User: This site on a Clupeocephala thioredoxin combines an exposed tryptophan, a cluster of acidic side chains and an open stretch of backbone. How can a nanobody cover the greasy parts while satisfying polar groups that give up their water?

Target: MIIVIEDKASFESNLKNAGNRLVVVDFTATWCGPCQIIAPFFKALSENPDNKNVVFLKVDVDEAADVAALCGISCMPTFYFYKAGQKINEFAGSNKEKLEQFIINLR

Starting nanobody: DVQLVESGGGLVQPGGSLRLSCAASGFTSSIITQGWFRQAPGKEREFIGAIHVRNLLAWYAYSEKGRFTISRDNSKNTLYLQMNSLRPEDTAVYYCAAYTRDIYTGEIEYYWGQGTLVTVSS

Folding the sequences together gives this model.
Amino acid sequence: MIIVIEDKASFESNLKNAGNRLVVVDFTATWCGPCQIIAPFFKALSENPDNKNVVFLKVDVDEAADVAALCGISCMPTFYFYKAGQKINEFAGSNKEKLEQFIINLR
Amino acid sequence: DVQLVESGGGLVQPGGSLRLSCAASGFTSSIITQGWFRQAPGKEREFIGAIHVRNLLAWYAYSEKGRFTISRDNSKNTLYLQMNSLRPEDTAVYYCAAYTRDIYTGEIEYYWGQGTLVTVSS
Repeated sequence: MIIVIEDKASFESNLKNAGNRLVVVDFTATWCGPCQIIAPFFKALSENPDNKNVVFLKVDVDEAADVAALCGISCMPTFYFYKAGQKINEFAGSNKEKLEQFIINLR
Repeated sequence: DVQLVESGGGLVQPGGSLRLSCAASGFTSSIITQGWFRQAPGKEREFIGAIHVRNLLAWYAYSEKGRFTISRDNSKNTLYLQMNSLRPEDTAVYYCAAYTRDIYTGEIEYYWGQGTLVTVSS
């Protein structure tokens, strides 16, 4: 299940509440073509039983601009990976294989 | 009443630079984000990047990283695209767009300019 982040407070709360679980953040925008191409795959990963202990967050940079600014986002799509409130990895680009591999390695 | 007017297109040699402008007028809804797109002959329109109007944070399609810079002068209500190291494959019609939200209904609306042609050729 994907949790939609609307502001900085919700973002920080979700990072804290995840504890030691992997948190994957999709920084996206509606009018970003590559973002929309990978979005169904991100949703499918969030619904995969192997990822039941992974928290999936979506940040729309047009709707949650304070979060995008906080994180210094400069290109999209961008994926951030957190554990215990700390960013432990990231990458940019619409690369399904890389997204899945990072989740497998970090979960 | 609502207008997005691109300018600055033209013929430029490979390796050259060009700055496109987009003047916005007539908007009563808040513009959240403005963006640049392009459409080369026989291709689909592709996203280049966008800038959030309030905080001036710019972001780009990953494939466009490096040569293009988006900025906005909020005092002139004008969006810019700085294009450097231009190549023949950058030849396209370049479009300005605005992403708005109606303050009463919450509905998202997109507005498009008419486009400005950039030709990169020796």

Advisor: Numbering each chain sequentially, with no antibody scheme, binder T33, F37, A50, A97, Y99 and Y110 surround target W31. Binder T33, Y99 and R101 meet target D62 or E63, while CDR2 and the adjoining framework extend from target A65 to M76. All structures and binding effects here are computed, so however believable, they remain unmeasured.

User: What does T33->Y do in CDR1?

Advisor: It ranks worse than the parent, meaning the best design so far. Threonine rests against target W31 and hydrogen-bonds to target D62. The variant has no reliable docking, perhaps because tyrosine is too long to put its hydroxyl in the same place.

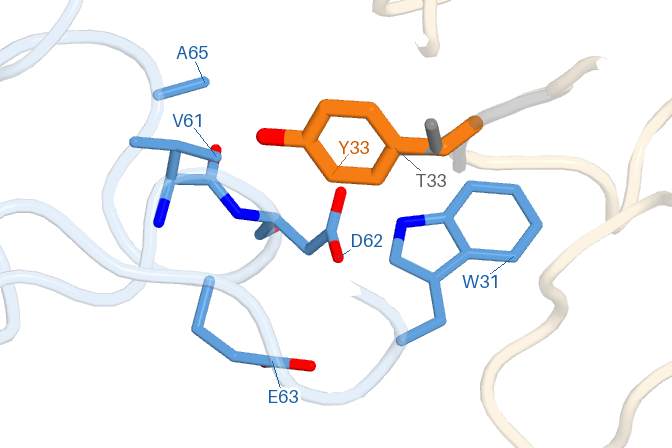
T33->Y overlaid on the parent's pose near target W31, D62 and E63, with the old side chain gray, the new one orange and target residues blue. The close-ups each come from a single predicted structure, whose polar contacts are dashed; the discussion ignores those that don't recur across predictions.

User: What about T33->S with Y99->E in CDR3?

Advisor: Predicted affinity falls, and the binding geometry is uncertain. Serine keeps a hydroxyl, but glutamate replaces a ring that touches target W31 and D62 and hydrogen-bonds to E63. Repulsion between acids is plausible, though neither change is isolated.

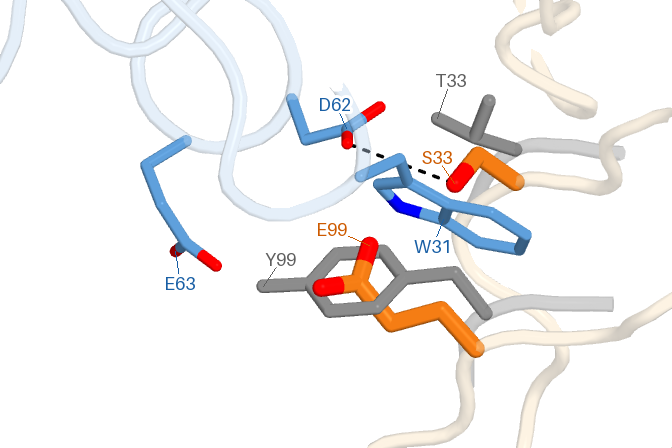
Y99->E and T33->S beside target W31, D62 and E63.

User: And H52->I with W59->H, both in CDR2?

Advisor: The pair is predicted to impair binding. In the parent, H52 meets target A65, and W59 spans target V61, S74 and M76. A smaller ring may cover that patch poorly, but no dependable structure shows this.

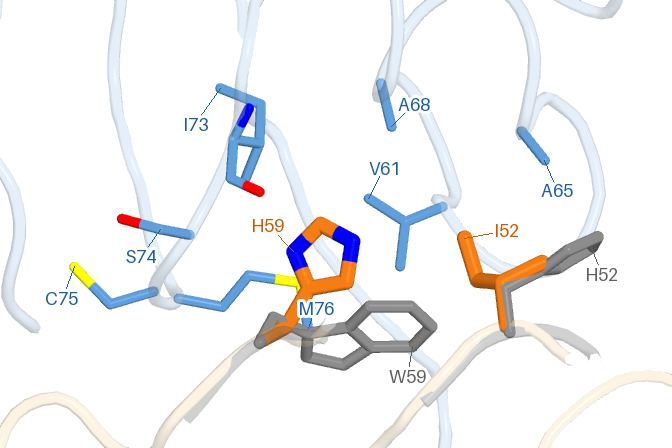
W59->H and H52->I overlaid on the parent's pose near target V61, A65, S74 and M76.

User: How does T33->F fare?

Advisor: The predicted effect is negative, with no settled placement. Phenylalanine cannot donate threonine's hydrogen bond to target D62 and may crowd target W31.

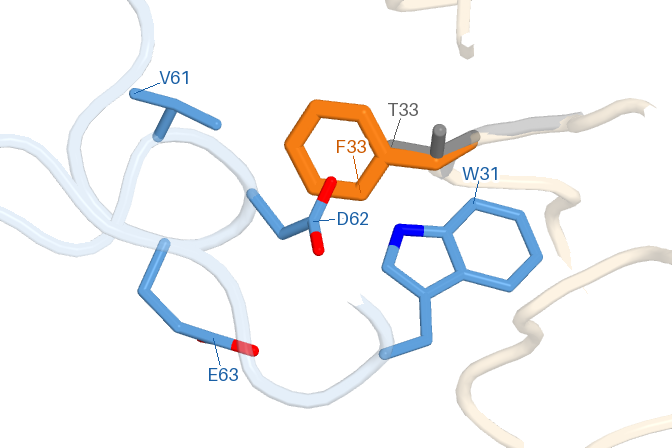
T33->F overlaid on the parent's pose near target W31, V61, D62 and E63.

User: And T33->I?

Advisor: This ranks worse too. Isoleucine is branched like threonine but has no hydroxyl for target D62. The complex is uncertain, yet these substitutions suggest the position needs a small polar side chain.

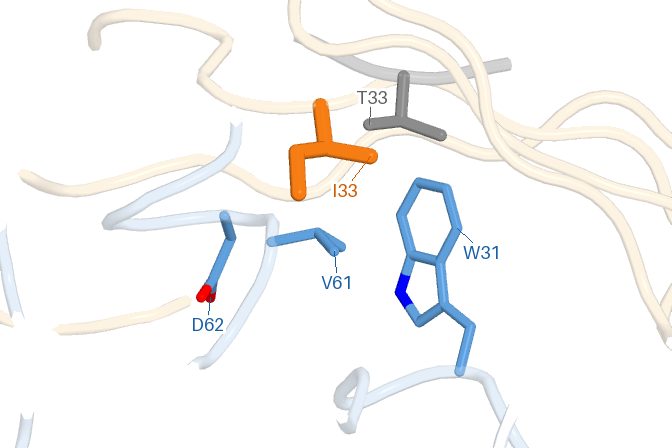
T33->I beside target W31, V61 and D62.

User: What follows from Q34->Y in CDR1 and L57->T in CDR2?

Advisor: Predicted affinity falls, and no clear binding mode emerges. Binder Q34 only grazes target W31, whereas L57 lies against target A68 and A69. Threonine may cover those helical alanines less well, though tyrosine could also be responsible.

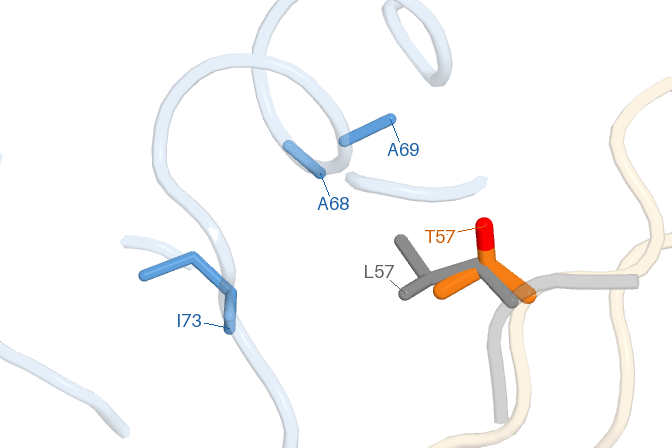
L57->T beside target A68, A69 and I73.

User: What does Y99->K do?

Advisor: The modelled interface improves, and this variant becomes the parent. Lysine keeps the packing against target W31 and D62 while replacing a hydrogen bond to E63 with salt bridges to both acids. A hydrocarbon stem with a positive tip seems well suited to an aromatic ring bordered by carboxylates.

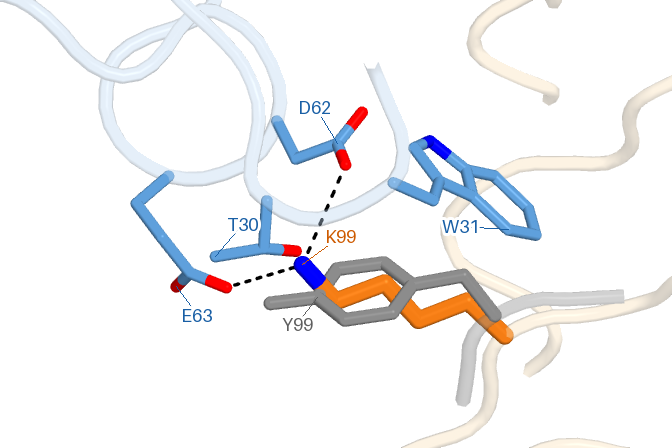
Y99->K beside target T30, W31, D62 and E63.

User: And W59->D?

Advisor: It ranks far worse, without a trustworthy pose. The parent's tryptophan covers target V61, D62, S74 and M76. Aspartate probably sacrifices that broad contact while bringing negative charge close to target D62.

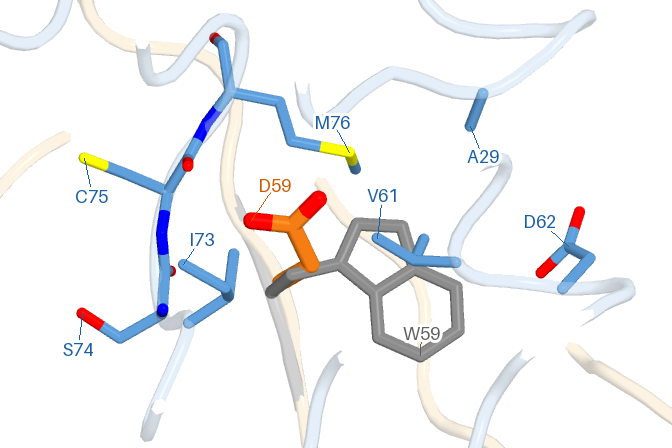
W59->D overlaid on the parent's pose near target V61, D62, S74 and M76.

User: How about L57->I with W59->S?

Advisor: The modelled interface deteriorates. Isoleucine keeps target A69 but loses A68. Serine hydrogen-bonds to the backbone of target I73 and touches M76, which binder F47 now also reaches. Those gains apparently cannot offset the lost packing, which includes target V61, D62 and S74.

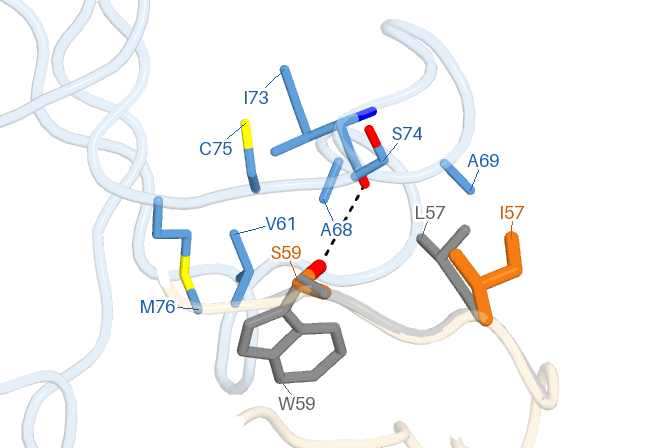
W59->S and L57->I beside target V61, A68, A69, I73 and M76.

User: What happens with N55->T and A58->V in CDR2?

Advisor: The ranking is about level, so neither is kept. Both positions only skim the target before and after, 55 near target A65 and 58 near target I73 and S74. Binder R54 gains a salt bridge to target D66, with no evident net benefit.

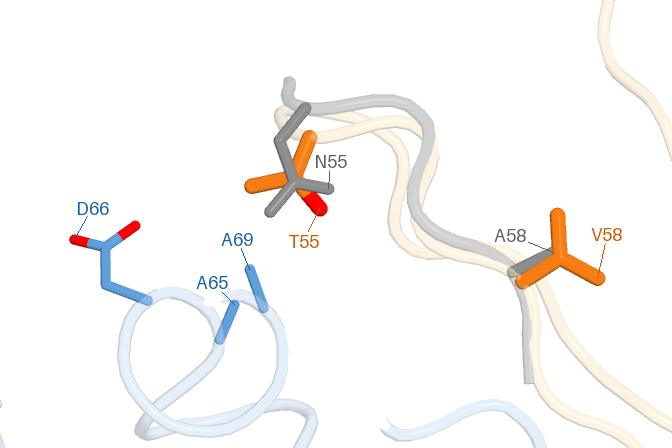
N55->T and A58->V with target A65, D66 and A69.

User: And Q34->W with W59->F?

Advisor: Together they are predicted to impair binding. Binder W34 makes no lasting target contact, and phenylalanine retains target V61 and M76 but loses D62 and S74. Binder F47 gains target M76, and H52 bonds to the backbone of target D62. Aromaticity alone may be insufficient at 59, although the change at 34 clouds that inference.

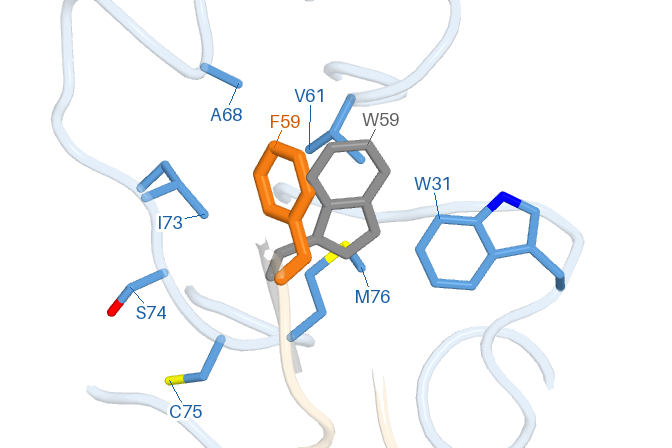
W59->F beside target V61, S74 and M76.

User: What about A50->Y in CDR2 with Y110->D in CDR3?

Advisor: The variant ranks worse. Where alanine touches only target W31, tyrosine also reaches A29, V61 and M76 and hydrogen-bonds to D62. Binder position 110 stays against target W31, shifting its hydrogen bond there from target T30. Despite further gains nearby, binder K99 loses both salt bridges and L57 loses target A68, so the new contacts may displace more valuable ones.

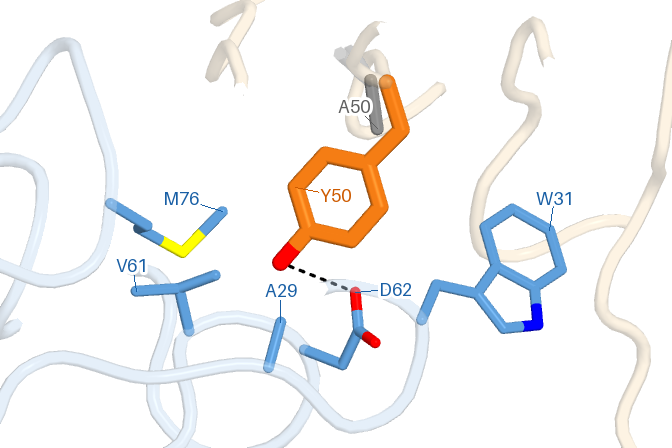
A50->Y beside target A29, W31, V61, D62 and M76.

User: What do G35->V, H52->W, A98->Y and I108->N do together?

Advisor: Predicted affinity falls sharply. In the parent, G35 in CDR1 and A98 in CDR3 brush target W31, I108 in CDR3 brushes target E63, and H52 sits against target A65. Three enlargements could crowd the interface or disturb the fold, but without a credible complex the cause stays open.

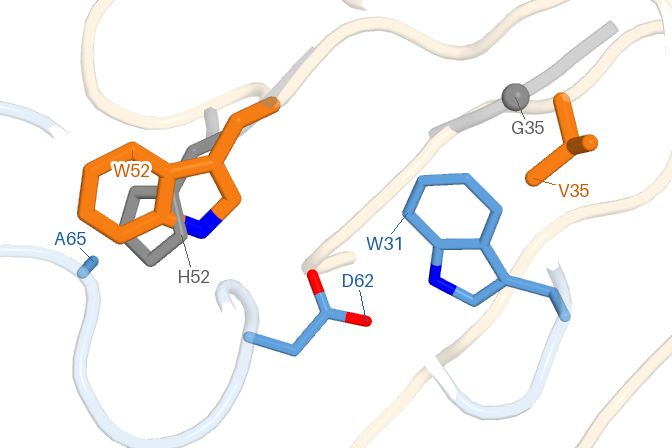
H52->W and G35->V with target W31, D62 and A65.

User: And L57->Q?

Advisor: The predicted effect is roughly neutral, and leucine stays. Glutamine holds target A69 while losing A68, suggesting that this position tolerates polarity and that the A68 contact is dispensable.

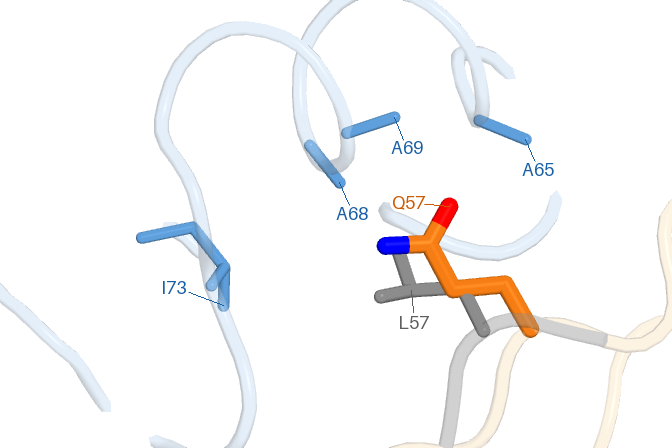
L57->Q beside target A65, A68, A69 and I73.

User: How does T33->S fare with N55->T?

Advisor: Predicted affinity rises, and both enter the parent. Serine keeps the hydrogen bond to target D62 but sheds threonine's packing, while T55 settles against target A65. Binder R54 pairs with target D66, and K99 trades its salt bridge to target E63 for a hydrogen bond to target T30. Neither change earns sole credit, but serine's acceptability here points toward Y99->E as the earlier liability.

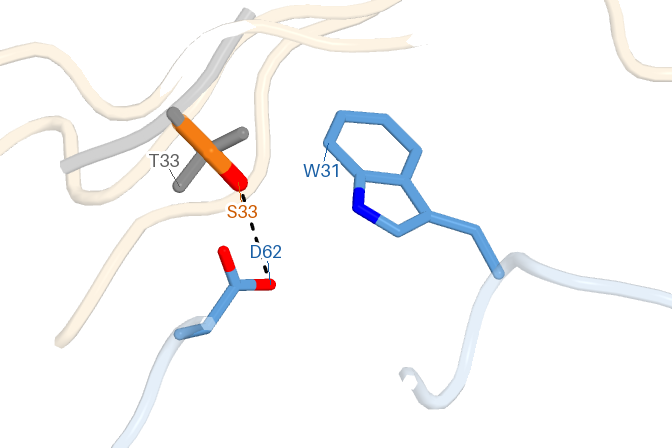
T33->S beside target W31 and D62.

User: What about S29->D and I32->Q in CDR1, with K99->R and Y104->L in CDR3?

Advisor: This ranks better, and all four carry forward. Arginine stays against target W31 and bridges both D62 and E63, giving up lysine's bond to target T30. Its broad guanidinium group may span the acids more readily, though its contribution is not isolated. Binder Q32 touches target D62 more lightly than isoleucine, S33 gains packing against target W31, and positions 29 and 104 have no persistent target contact before or after.

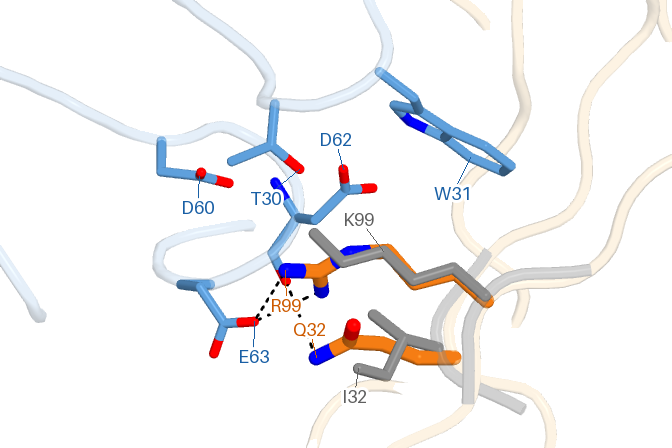
K99->R and I32->Q beside target T30, W31, D62 and E63.

User: And S30->T in CDR1 with L57->N?

Advisor: The predicted effect is positive, making this the parent. Asparagine gives up target A68, keeps A69 and hydrogen-bonds to the backbone of I73, while binder Y62 gains target C75. Neither residue at binder position 30 steadily touches the target, so the short amide at 57 is the likelier, unproven, explanation.

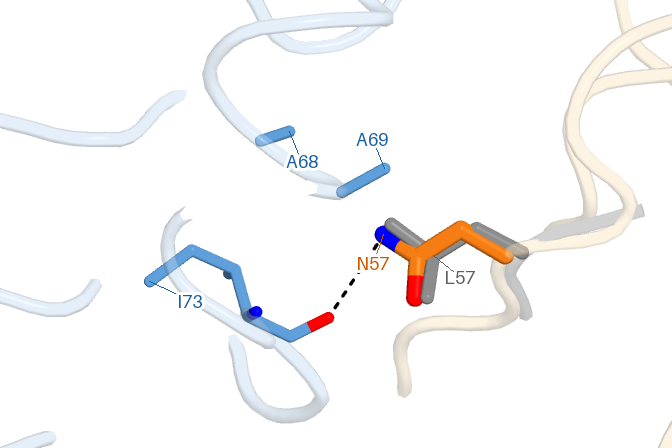
L57->N beside target A68, A69 and I73.

User: What does H52->G with N57->Y do?

Advisor: The modelled interface deteriorates greatly. Tyrosine keeps target A69 and bonds to the backbone of G72 and I73, but glycine abandons histidine's contacts with target D62 and A65. Binder T55, W59 and Y62 also lose target A65, S74 and C75, respectively. A gap at 52, bulk at 57, or both may unsettle CDR2.

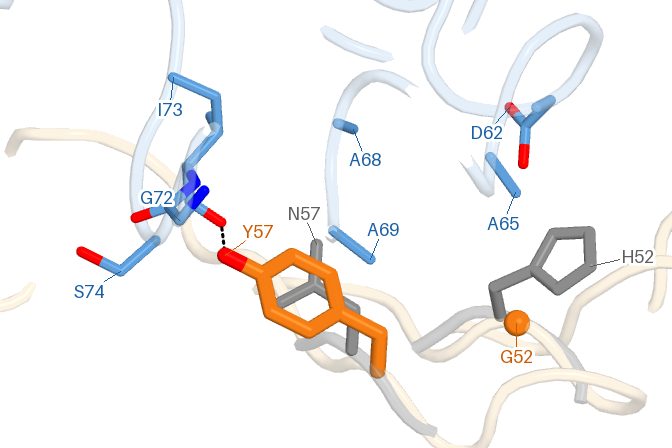
N57->Y and H52->G with target D62, A65, A69, G72 and I73.

User: Which design comes out best?

Advisor: The parent carrying S29->D, S30->T, I32->Q, T33->S, N55->T, L57->N, Y99->R and Y104->L ranks far better than the start, and its interface is predicted with confidence.

Final nanobody: DVQLVESGGGLVQPGGSLRLSCAASGFTDTIQSQGWFRQAPGKEREFIGAIHVRTLNAWYAYSEKGRFTISRDNSKNTLYLQMNSLRPEDTAVYYCAARTRDILTGEIEYYWGQGTLVTVSS

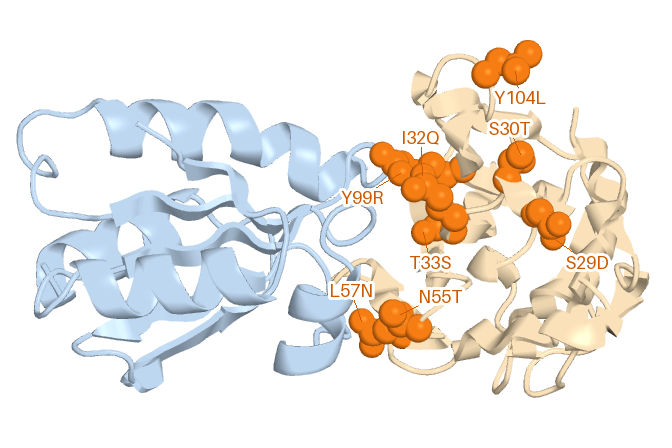
The final complex, with the target pale blue, the binder pale orange and side chains that differ from the start as orange spheres.

User: What does this target want from a binder?

Advisor: The predictions favor enclosing target W31 with binder F37, A50 and Y110, alongside a small hydroxyl side chain at 33 for target D62. They favor a long positive side chain at 99 for target D62 and E63, with binder R101 also meeting E63 and R54 meeting target D66.

Across the rest of the site, they favor tryptophan at 59 over target V61 and M76, with binder H52 and T55 against target A65 and N57 reaching the backbone of target I73. Framework Y60 and Y62 pair backbone to backbone with the target's S74 to M76 stretch, though no variant changes them.

The predictions argue against larger side chains at 33 and smaller ones at 59. Less certainly, because the changes come in combinations, they also disfavor an acid at 99, replacing H52, and bulk at 50 that gains packing at the expense of salt bridges.